# A nanobody against Cas2

The target was the bacterial CRISPR-associated endonuclease Cas2: MLLLISYDLSKPGRDYSTLHQAIQRVGTWWHCLESVWIVETNRQAIDVRDEIKKYIDANDKLVVLRVGGGWGTYNLDNDCNRWLETRM

The starting binder was a nanobody: QVQLVESGGGLVQAGGSLRLSCTASGRTSNILSMAWFRQAPGKEREFLATVRWRSGSTYYMDSVKGRFTISRDKGKNTVYLQMDSLKPEDTAVYYCTAMRLGPYGEQYWGQGTQVTVSS

Computed backbone of the complex, before any changes:
């Protein structure tokens, strides 16, 4: 299944490499918007939320949603669109 | 997909200044941020500073805040590190990195440039 992960970081200039690595460990990943990821995983949205929140601050915001079906993009690279085409 | 080339390293006396440059080439669309790391002999690689490519927002580690300044020139695909008040402990290989949006290969590294600060 596909999960969308979106966050608002209160200090977006910081080094978030550990957050990125944590998301990448969830499964095959898509990161084609600055604060939006899609991951292919068998894990539940709540369990992924609980893992990812360990890598952000108490002032940050996070949502994890199951997604699928119809999709559309604007002005994304072809590899980003192809990833969605093959998995949605 | 992205090649990064650092320049501007060298030998400088303590208290001196250097300006490092790093130019990105290849598939440079959708660069999210560029950053500087360093690695002294026998030590782990250390993050120093980053700049968000679109906004220009910056972030610094406390160890260099106030002495180092990161900046970028989007037209030249170049990030800079102005290093002032250099200390012998700043001696290291300095690496440029770039993070690019996409579902494949997110982070790219340069070959590094040596900075040596003498007493």
């Amino acid at each position: 299944m596909l999960l969308l992960i979106s966050y608002d970081l209160s200090k977006p200039g910081r080094d978030y490499s550990t957050l990125h690595q944590a998301i990448q460990r969830v499964g095959t990943w898509w990161h084609c918007l600055e604060s939006v990821w899609i991951v292919e995983t068998n894990r539940q949205a709540i369990d992924v939320r609980d893992e990812i929140k360990k890598y952000i601050d108490a002032n940050d915001k996070l949502v994890v949603l199951r997604v699928g079906g119809g999709w559309g993009t604007y002005n994304l690279d072809n590899d980003c669109n192809r990833w969605l085409e093959t998995r949605m | 997909q992205v090649q990064l080339v650092e320049s501007g390293g060298g030998l400088v006396q303590a208290g001196g200044s250097l300006r490092l440059s790093c130019t990105a080439s290849g598939r440079t669309s959708n660069i999210l941020s560029m950053a500087w790391f360093r690695q002294a002999p026998g030590k782990e690689r250390e993050f120093l500073a980053t700049v968000r490519w679109r906004s220009g927002s910056t972030y610094y580690m406390d160890s260099v805040k106030g002495r180092f300044t990161i900046s970028r020139d989007k037209g030249k695909n170049t990030v800079y590190l102005q290093m002032d008040s250099l200390k012998p402990e700043d001696t290291a290989v300095y690496y440029c990195t770039a993070m690019r949006l996409g579902p494949y290969g997110e982070q790219y590294w340069g070959q590094g440039t040596q900075v040596t600060v003498s007493s």

The site on Cas2 combined a loop around Gly13 to Asp15, a helix bearing His20 and Gln24, the stretch from Thr28 to Glu34, and an acidic and aromatic patch including Asp77, Asp79 and Trp83. All changes were made to the nanobody, and both chains are numbered sequentially, without an antibody scheme. Every structure and effect described here was computed, not measured.

## 1. Position 52

Modeling suggested that, upon changing arginine 52 to glycine in CDR2, the binder retained its affinity. The arginine had formed a salt bridge with the target's Glu34 and a hydrogen bond to its Pro12 backbone, whereas glycine made no lasting contact. Those bonds apparently contributed little, but with nothing gained, arginine stayed.

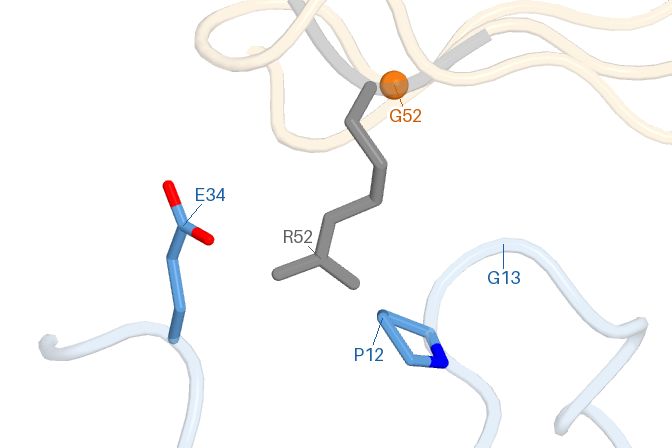
Arginine 52 to glycine near Cas2 Pro12, Gly13 and Glu34, with the old side chain gray, the new orange and target residues blue. In every panel, a dashed line is a polar contact in that particular model; the text goes by what most predictions agree on, which may be fewer bonds.

## 2. Position 105

The glycine 105 to serine variant, in CDR3, was predicted to bind better and became the best design so far. Glycine had only grazed the target's Trp29; the serine's backbone hydrogen-bonded to both Gln24 and Trp29, although the binder's Pro103 lost its contact with Trp30. Replacing a flexible glycine may have steadied the loop.

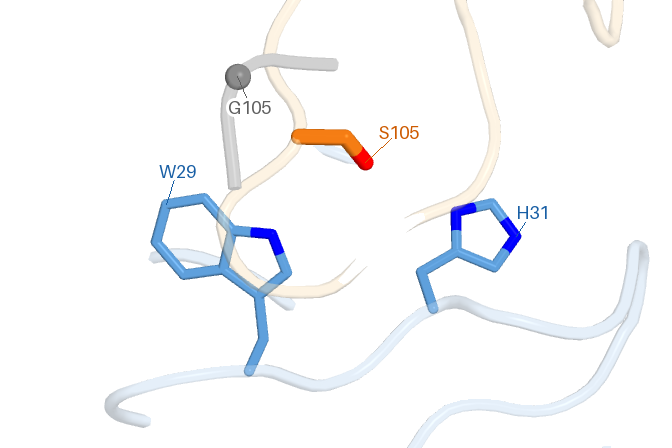
Glycine 105 to serine, with Cas2 Trp29 and His31.

## 3. Position 59

With tyrosine 59 changed to glutamine in CDR2, modeled binding moved downward, so tyrosine was kept. Its ring had lain against the target's Gly13 and Arg14. Glutamine instead hydrogen-bonded to the backbone of the target's Asp15, and the binder's Glu106 came away from Trp29. A broad, flat ring probably suited this loop better than one polar link.

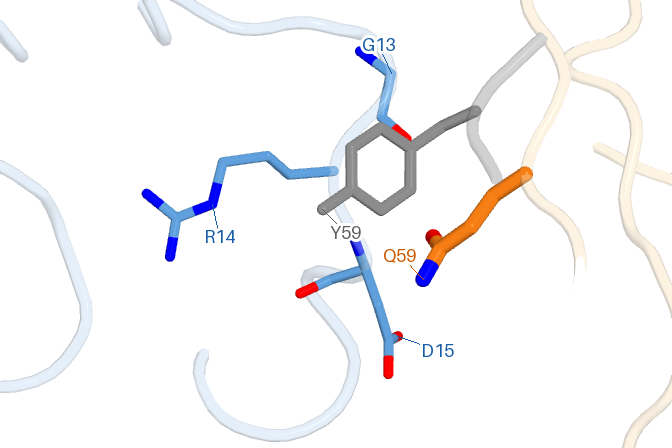
Tyrosine 59 to glutamine, with Cas2 Gly13, Arg14 and Asp15.

## 4. Position 29

Changing serine 29 to asparagine in CDR1 was expected to leave binding comparable, and the change was set aside. A faint contact with the target's Asp77 became a hydrogen bond, perhaps one worth little more than the bonds to water it replaced.

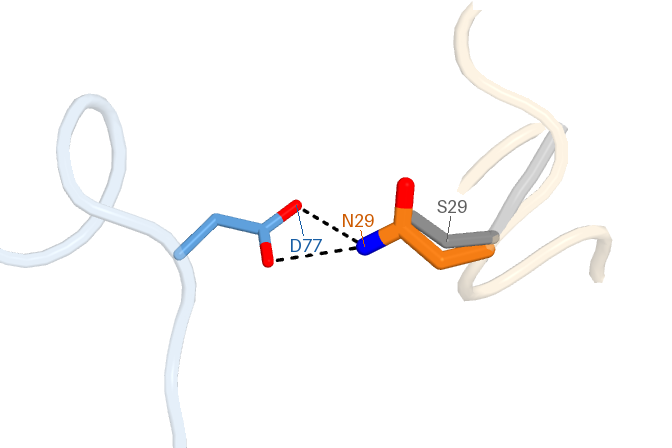
Serine 29 to asparagine, with Cas2 Asp77.

## 5. Positions 30 and 104

With asparagine 30 changed to glutamate in CDR1 and tyrosine 104 to serine in CDR3, predicted affinity trailed that of the best design so far. Glutamate replaced a hydrogen bond to the target's Asp77 with a nearby like charge. Serine preserved a backbone hydrogen bond with the target's Trp29 but gave up the tyrosine's packing against Thr28 and Trp83 and its bond to Arg87. Either change could have been responsible, and both were dropped.

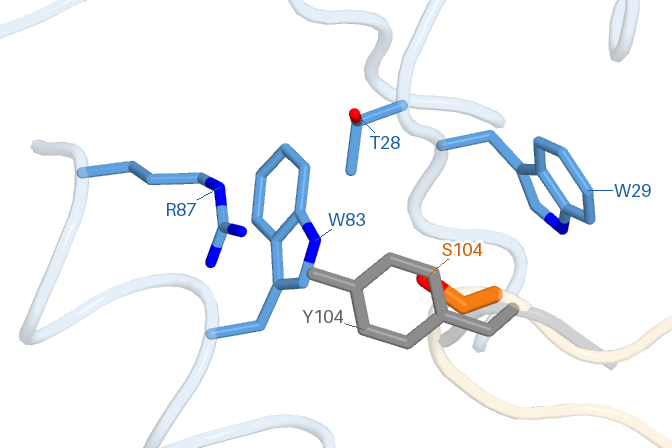
Tyrosine 104 to serine, with Cas2 Thr28, Trp29, Trp83 and Arg87.

## 6. Position 30

Modeling suggested that, upon changing asparagine 30 to lysine, the binder lost much of its affinity. A positive charge might seem to suit the target's Asp77, but the variant could not be placed reliably, leaving no contacts to explain the loss. The short, neutral asparagine, which may simply have fitted better, remained.

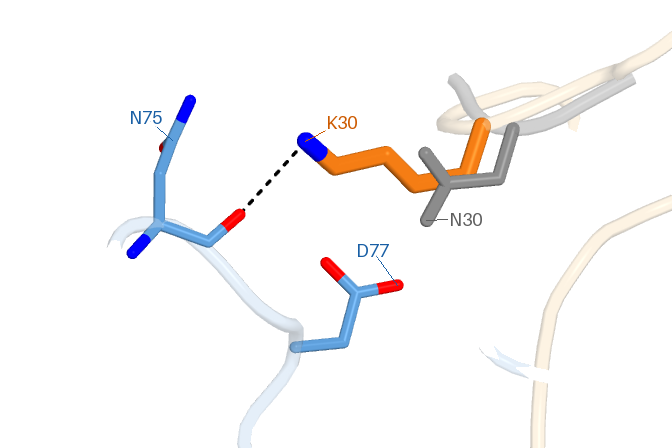
Asparagine 30 to lysine, with Cas2 Asn75 and Asp77.

## 7. Position 99

The methionine 99 to glutamate variant, in CDR3, was judged a better binder by the model and was carried forward. Methionine had rested against the target's Ser17 and His20, while glutamate hydrogen-bonded to His20. This polar face of the helix seemed to favor an acceptor able to reach the histidine.

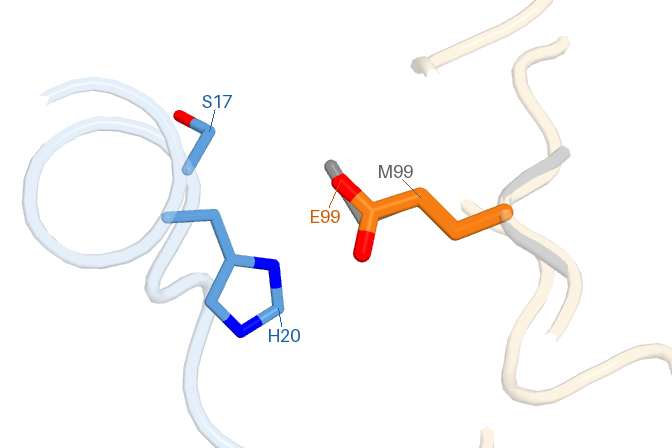
Methionine 99 to glutamate, with Cas2 Ser17 and His20.

## 8. Position 104

After tyrosine 104 was changed to lysine, computed binding moved neither up nor down, and tyrosine stayed. Lysine gave up the contacts with the target's Thr28, Trp83 and Arg87, but lay against Trp29 and kept the backbone hydrogen bond to it. The aromatic ring thus appeared replaceable.

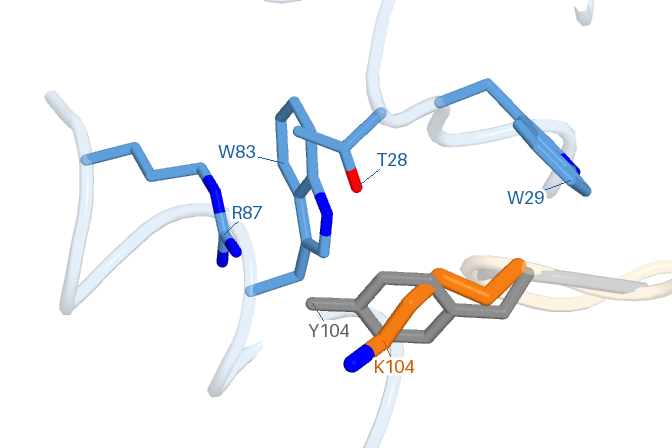
Tyrosine 104 to lysine, with Cas2 Thr28, Trp29, Trp83 and Arg87.

## 9. Position 102

Changing glycine 102 to serine in CDR3 was expected to make binding far poorer, and glycine was retained. The backbone hydrogen bond with the target's His31 survived, but neighboring residues shifted. The binder's Pro103 gained contact with Cas2 Cys32, and its Tyr104 left Thr28 and Trp83 for Asp79, losing the backbone bond with Trp29. Even a small side chain apparently distorted this part of the loop.

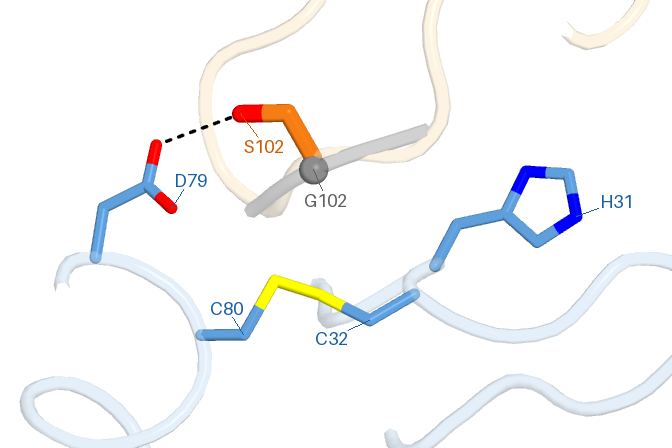
Glycine 102 to serine, with Cas2 His31, Cys32, Asp79 and Cys80.

## 10. Position 99

The predicted affinity conferred by changing glutamate 99 to tyrosine fell short of the best design so far, so glutamate remained. Tyrosine only brushed the target's Asp15, Ser17 and His20, and a new salt bridge from the binder's Arg27 to Asp77 did not compensate. As with methionine, the missing hydrogen bond to His20 was a plausible cause.

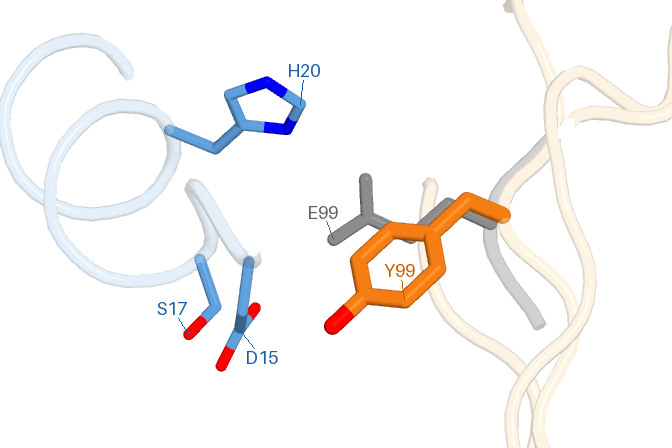
Glutamate 99 to tyrosine, with Cas2 Asp15, Ser17 and His20.

## 11. Position 101

Modeling suggested that, upon changing leucine 101 to arginine in CDR3, the binder lost a great deal of affinity, and leucine was kept. It had nestled against the target's His31, Cys32, Leu33 and Glu34. No dependable arrangement emerged for the variant, but a long, charged side chain probably fitted poorly into this partly nonpolar surface.

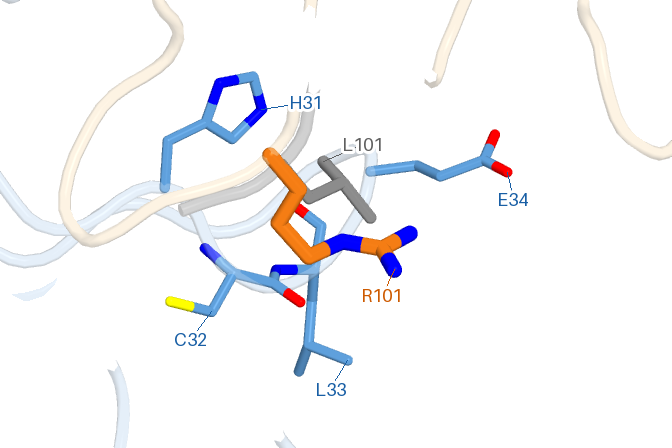
Leucine 101 to arginine, overlaid on the earlier design's pose, with Cas2 His31 to Glu34.

## 12. Positions 32 and 103

The variant combining leucine 32 to isoleucine in CDR1 with proline 103 to aspartate in CDR3 was predicted to bind far worse and was discarded. Leucine had lain against the target's Glu34, and proline against its Asp79, Cys80 and Trp83. Trading a rigid, nonpolar ring for a negative charge beside Asp79 was a plausible cause, but the complex was too uncertain to interpret and neither change was tested alone.

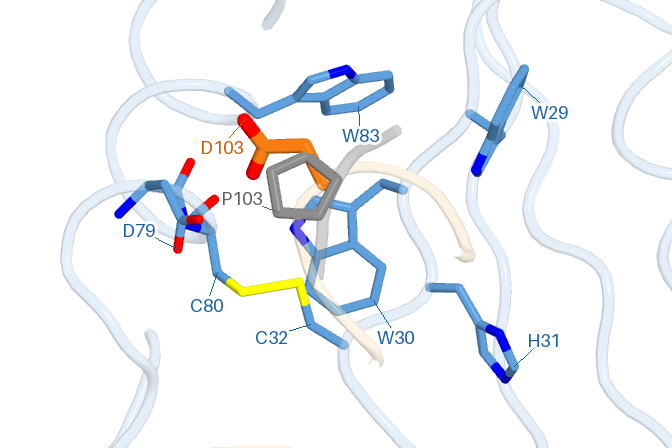
Proline 103 to aspartate, overlaid on the earlier design's pose, with Cas2 Trp29 to Cys32, Asp79, Cys80 and Trp83.

## 13. Positions 104 and 106

With tyrosine 104 changed to asparagine and glutamate 106 to proline, both in CDR3, modeled binding moved upward, giving a new best design so far. Asparagine gave up the tyrosine's contacts with the target's Thr28, Trp83 and Arg87 to concentrate on Trp29, keeping the backbone bond, adding a hydrogen bond to that backbone and packing against the residue. Proline touched Trp29 more lightly than glutamate had, but may have stiffened the loop. Elsewhere in the binder, Arg27 gained a salt bridge to the target's Asp77, and Ser105 lost its bond to Trp29. The benefit could not be assigned to either change.

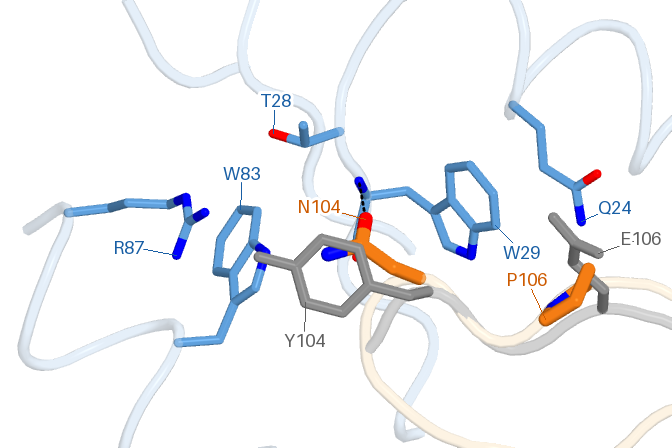
Tyrosine 104 to asparagine and glutamate 106 to proline, with Cas2 Gln24, Thr28, Trp29, Trp83 and Arg87.

## 14. Position 107

Changing glutamine 107 to proline in CDR3 was expected to make binding poorer, so glutamine stayed. A light touch on the target's Ser17 and Gln21 became an equally light one on Gln24. The binder's Arg54, Tyr59 and Asn104 even gained contacts with the target's Glu34, Asp15 and Thr28, respectively, so the contacts did not explain the decline.

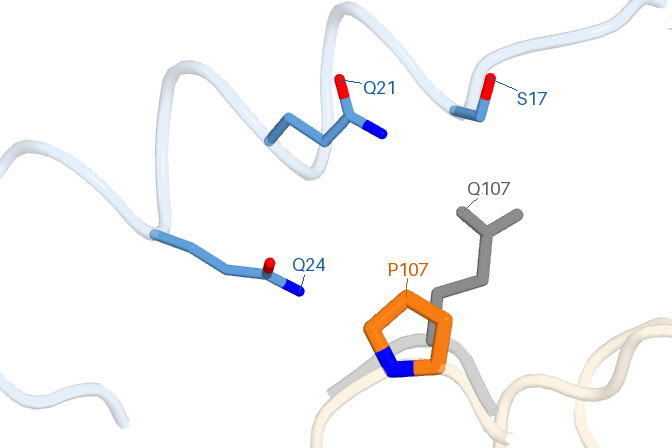
Glutamine 107 to proline, with Cas2 Ser17, Gln21 and Gln24.

## 15. Position 105

The predicted affinity conferred by changing serine 105 to aspartate roughly equaled that of the best design so far, and serine was kept. By now serine only skimmed the target's Gln24 and Trp29. Aspartate brought a like charge near the target's Asp79, and the binder's Arg27 lost its bridge to Asp77, neither at evident cost. Perhaps the absence of glycine mattered more here than the particular side chain.

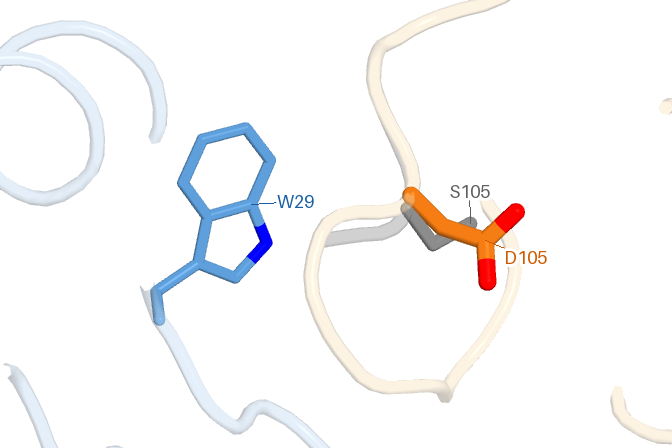
Serine 105 to aspartate, with Cas2 Trp29.

## 16. Position 29

Modeling suggested that, upon changing serine 29 to tyrosine, the binder retained its affinity, and serine again stayed. The ring packed against the target's Asp77, which serine had scarcely reached. As with asparagine, closer contact brought no benefit, suggesting a peripheral position.

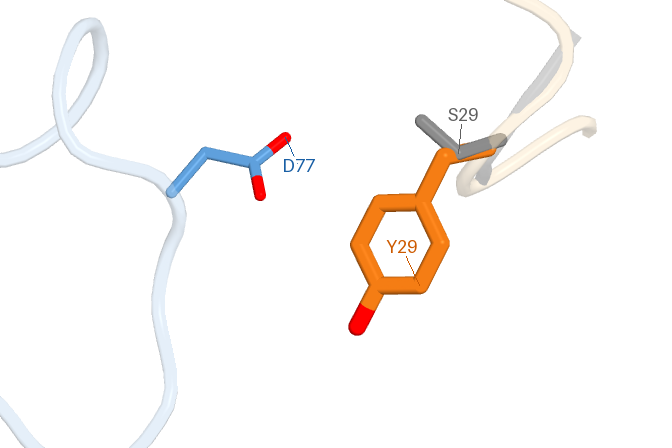
Serine 29 to tyrosine, with Cas2 Asp77.

## What Cas2 asks of a binder

The best design overall came from step 13: QVQLVESGGGLVQAGGSLRLSCTASGRTSNILSMAWFRQAPGKEREFLATVRWRSGSTYYMDSVKGRFTISRDKGKNTVYLQMDSLKPEDTAVYYCTAERLGPNSPQYWGQGTQVTVSS

It carried four changes, all in CDR3: methionine 99 to glutamate, tyrosine 104 to asparagine, glycine 105 to serine and glutamate 106 to proline. It was predicted to bind far better than the starting nanobody, although confidence in its interface was only moderate.

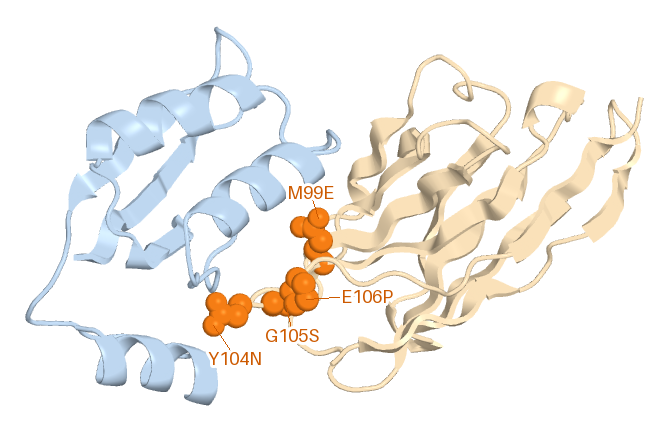
The final complex, with Cas2 pale blue, the nanobody pale orange and side chains differing from the start as orange spheres.

The predictions favored an interface carried by CDR3, with a hydrogen-bond acceptor at 99 for the target's His20, a nonpolar leucine at 101 against His31 to Glu34, and glycine at 102, its backbone paired with His31. Proline at 103, against the target's Asp79, Cys80 and Trp83, also appeared worth keeping. Position 104 accepted different side chains while its backbone bonded to Trp29, and did best as asparagine together with proline at 106. Serine or aspartate served at 105.

Outside CDR3, the predictions favored a short, neutral donor at 30 for the target's Asp77 and an aromatic ring at 59 over Gly13 and Arg14. The binder's Arg27 and Arg100 also formed salt bridges with Asp77 but were never varied, while positions 29 and 52 were tolerant. The predictions argued most strongly against lysine at 30, arginine at 101, even a small side chain at 102, and the pairing of isoleucine at 32 with aspartate at 103, and also against glutamine at 59, tyrosine at 99 and proline at 107.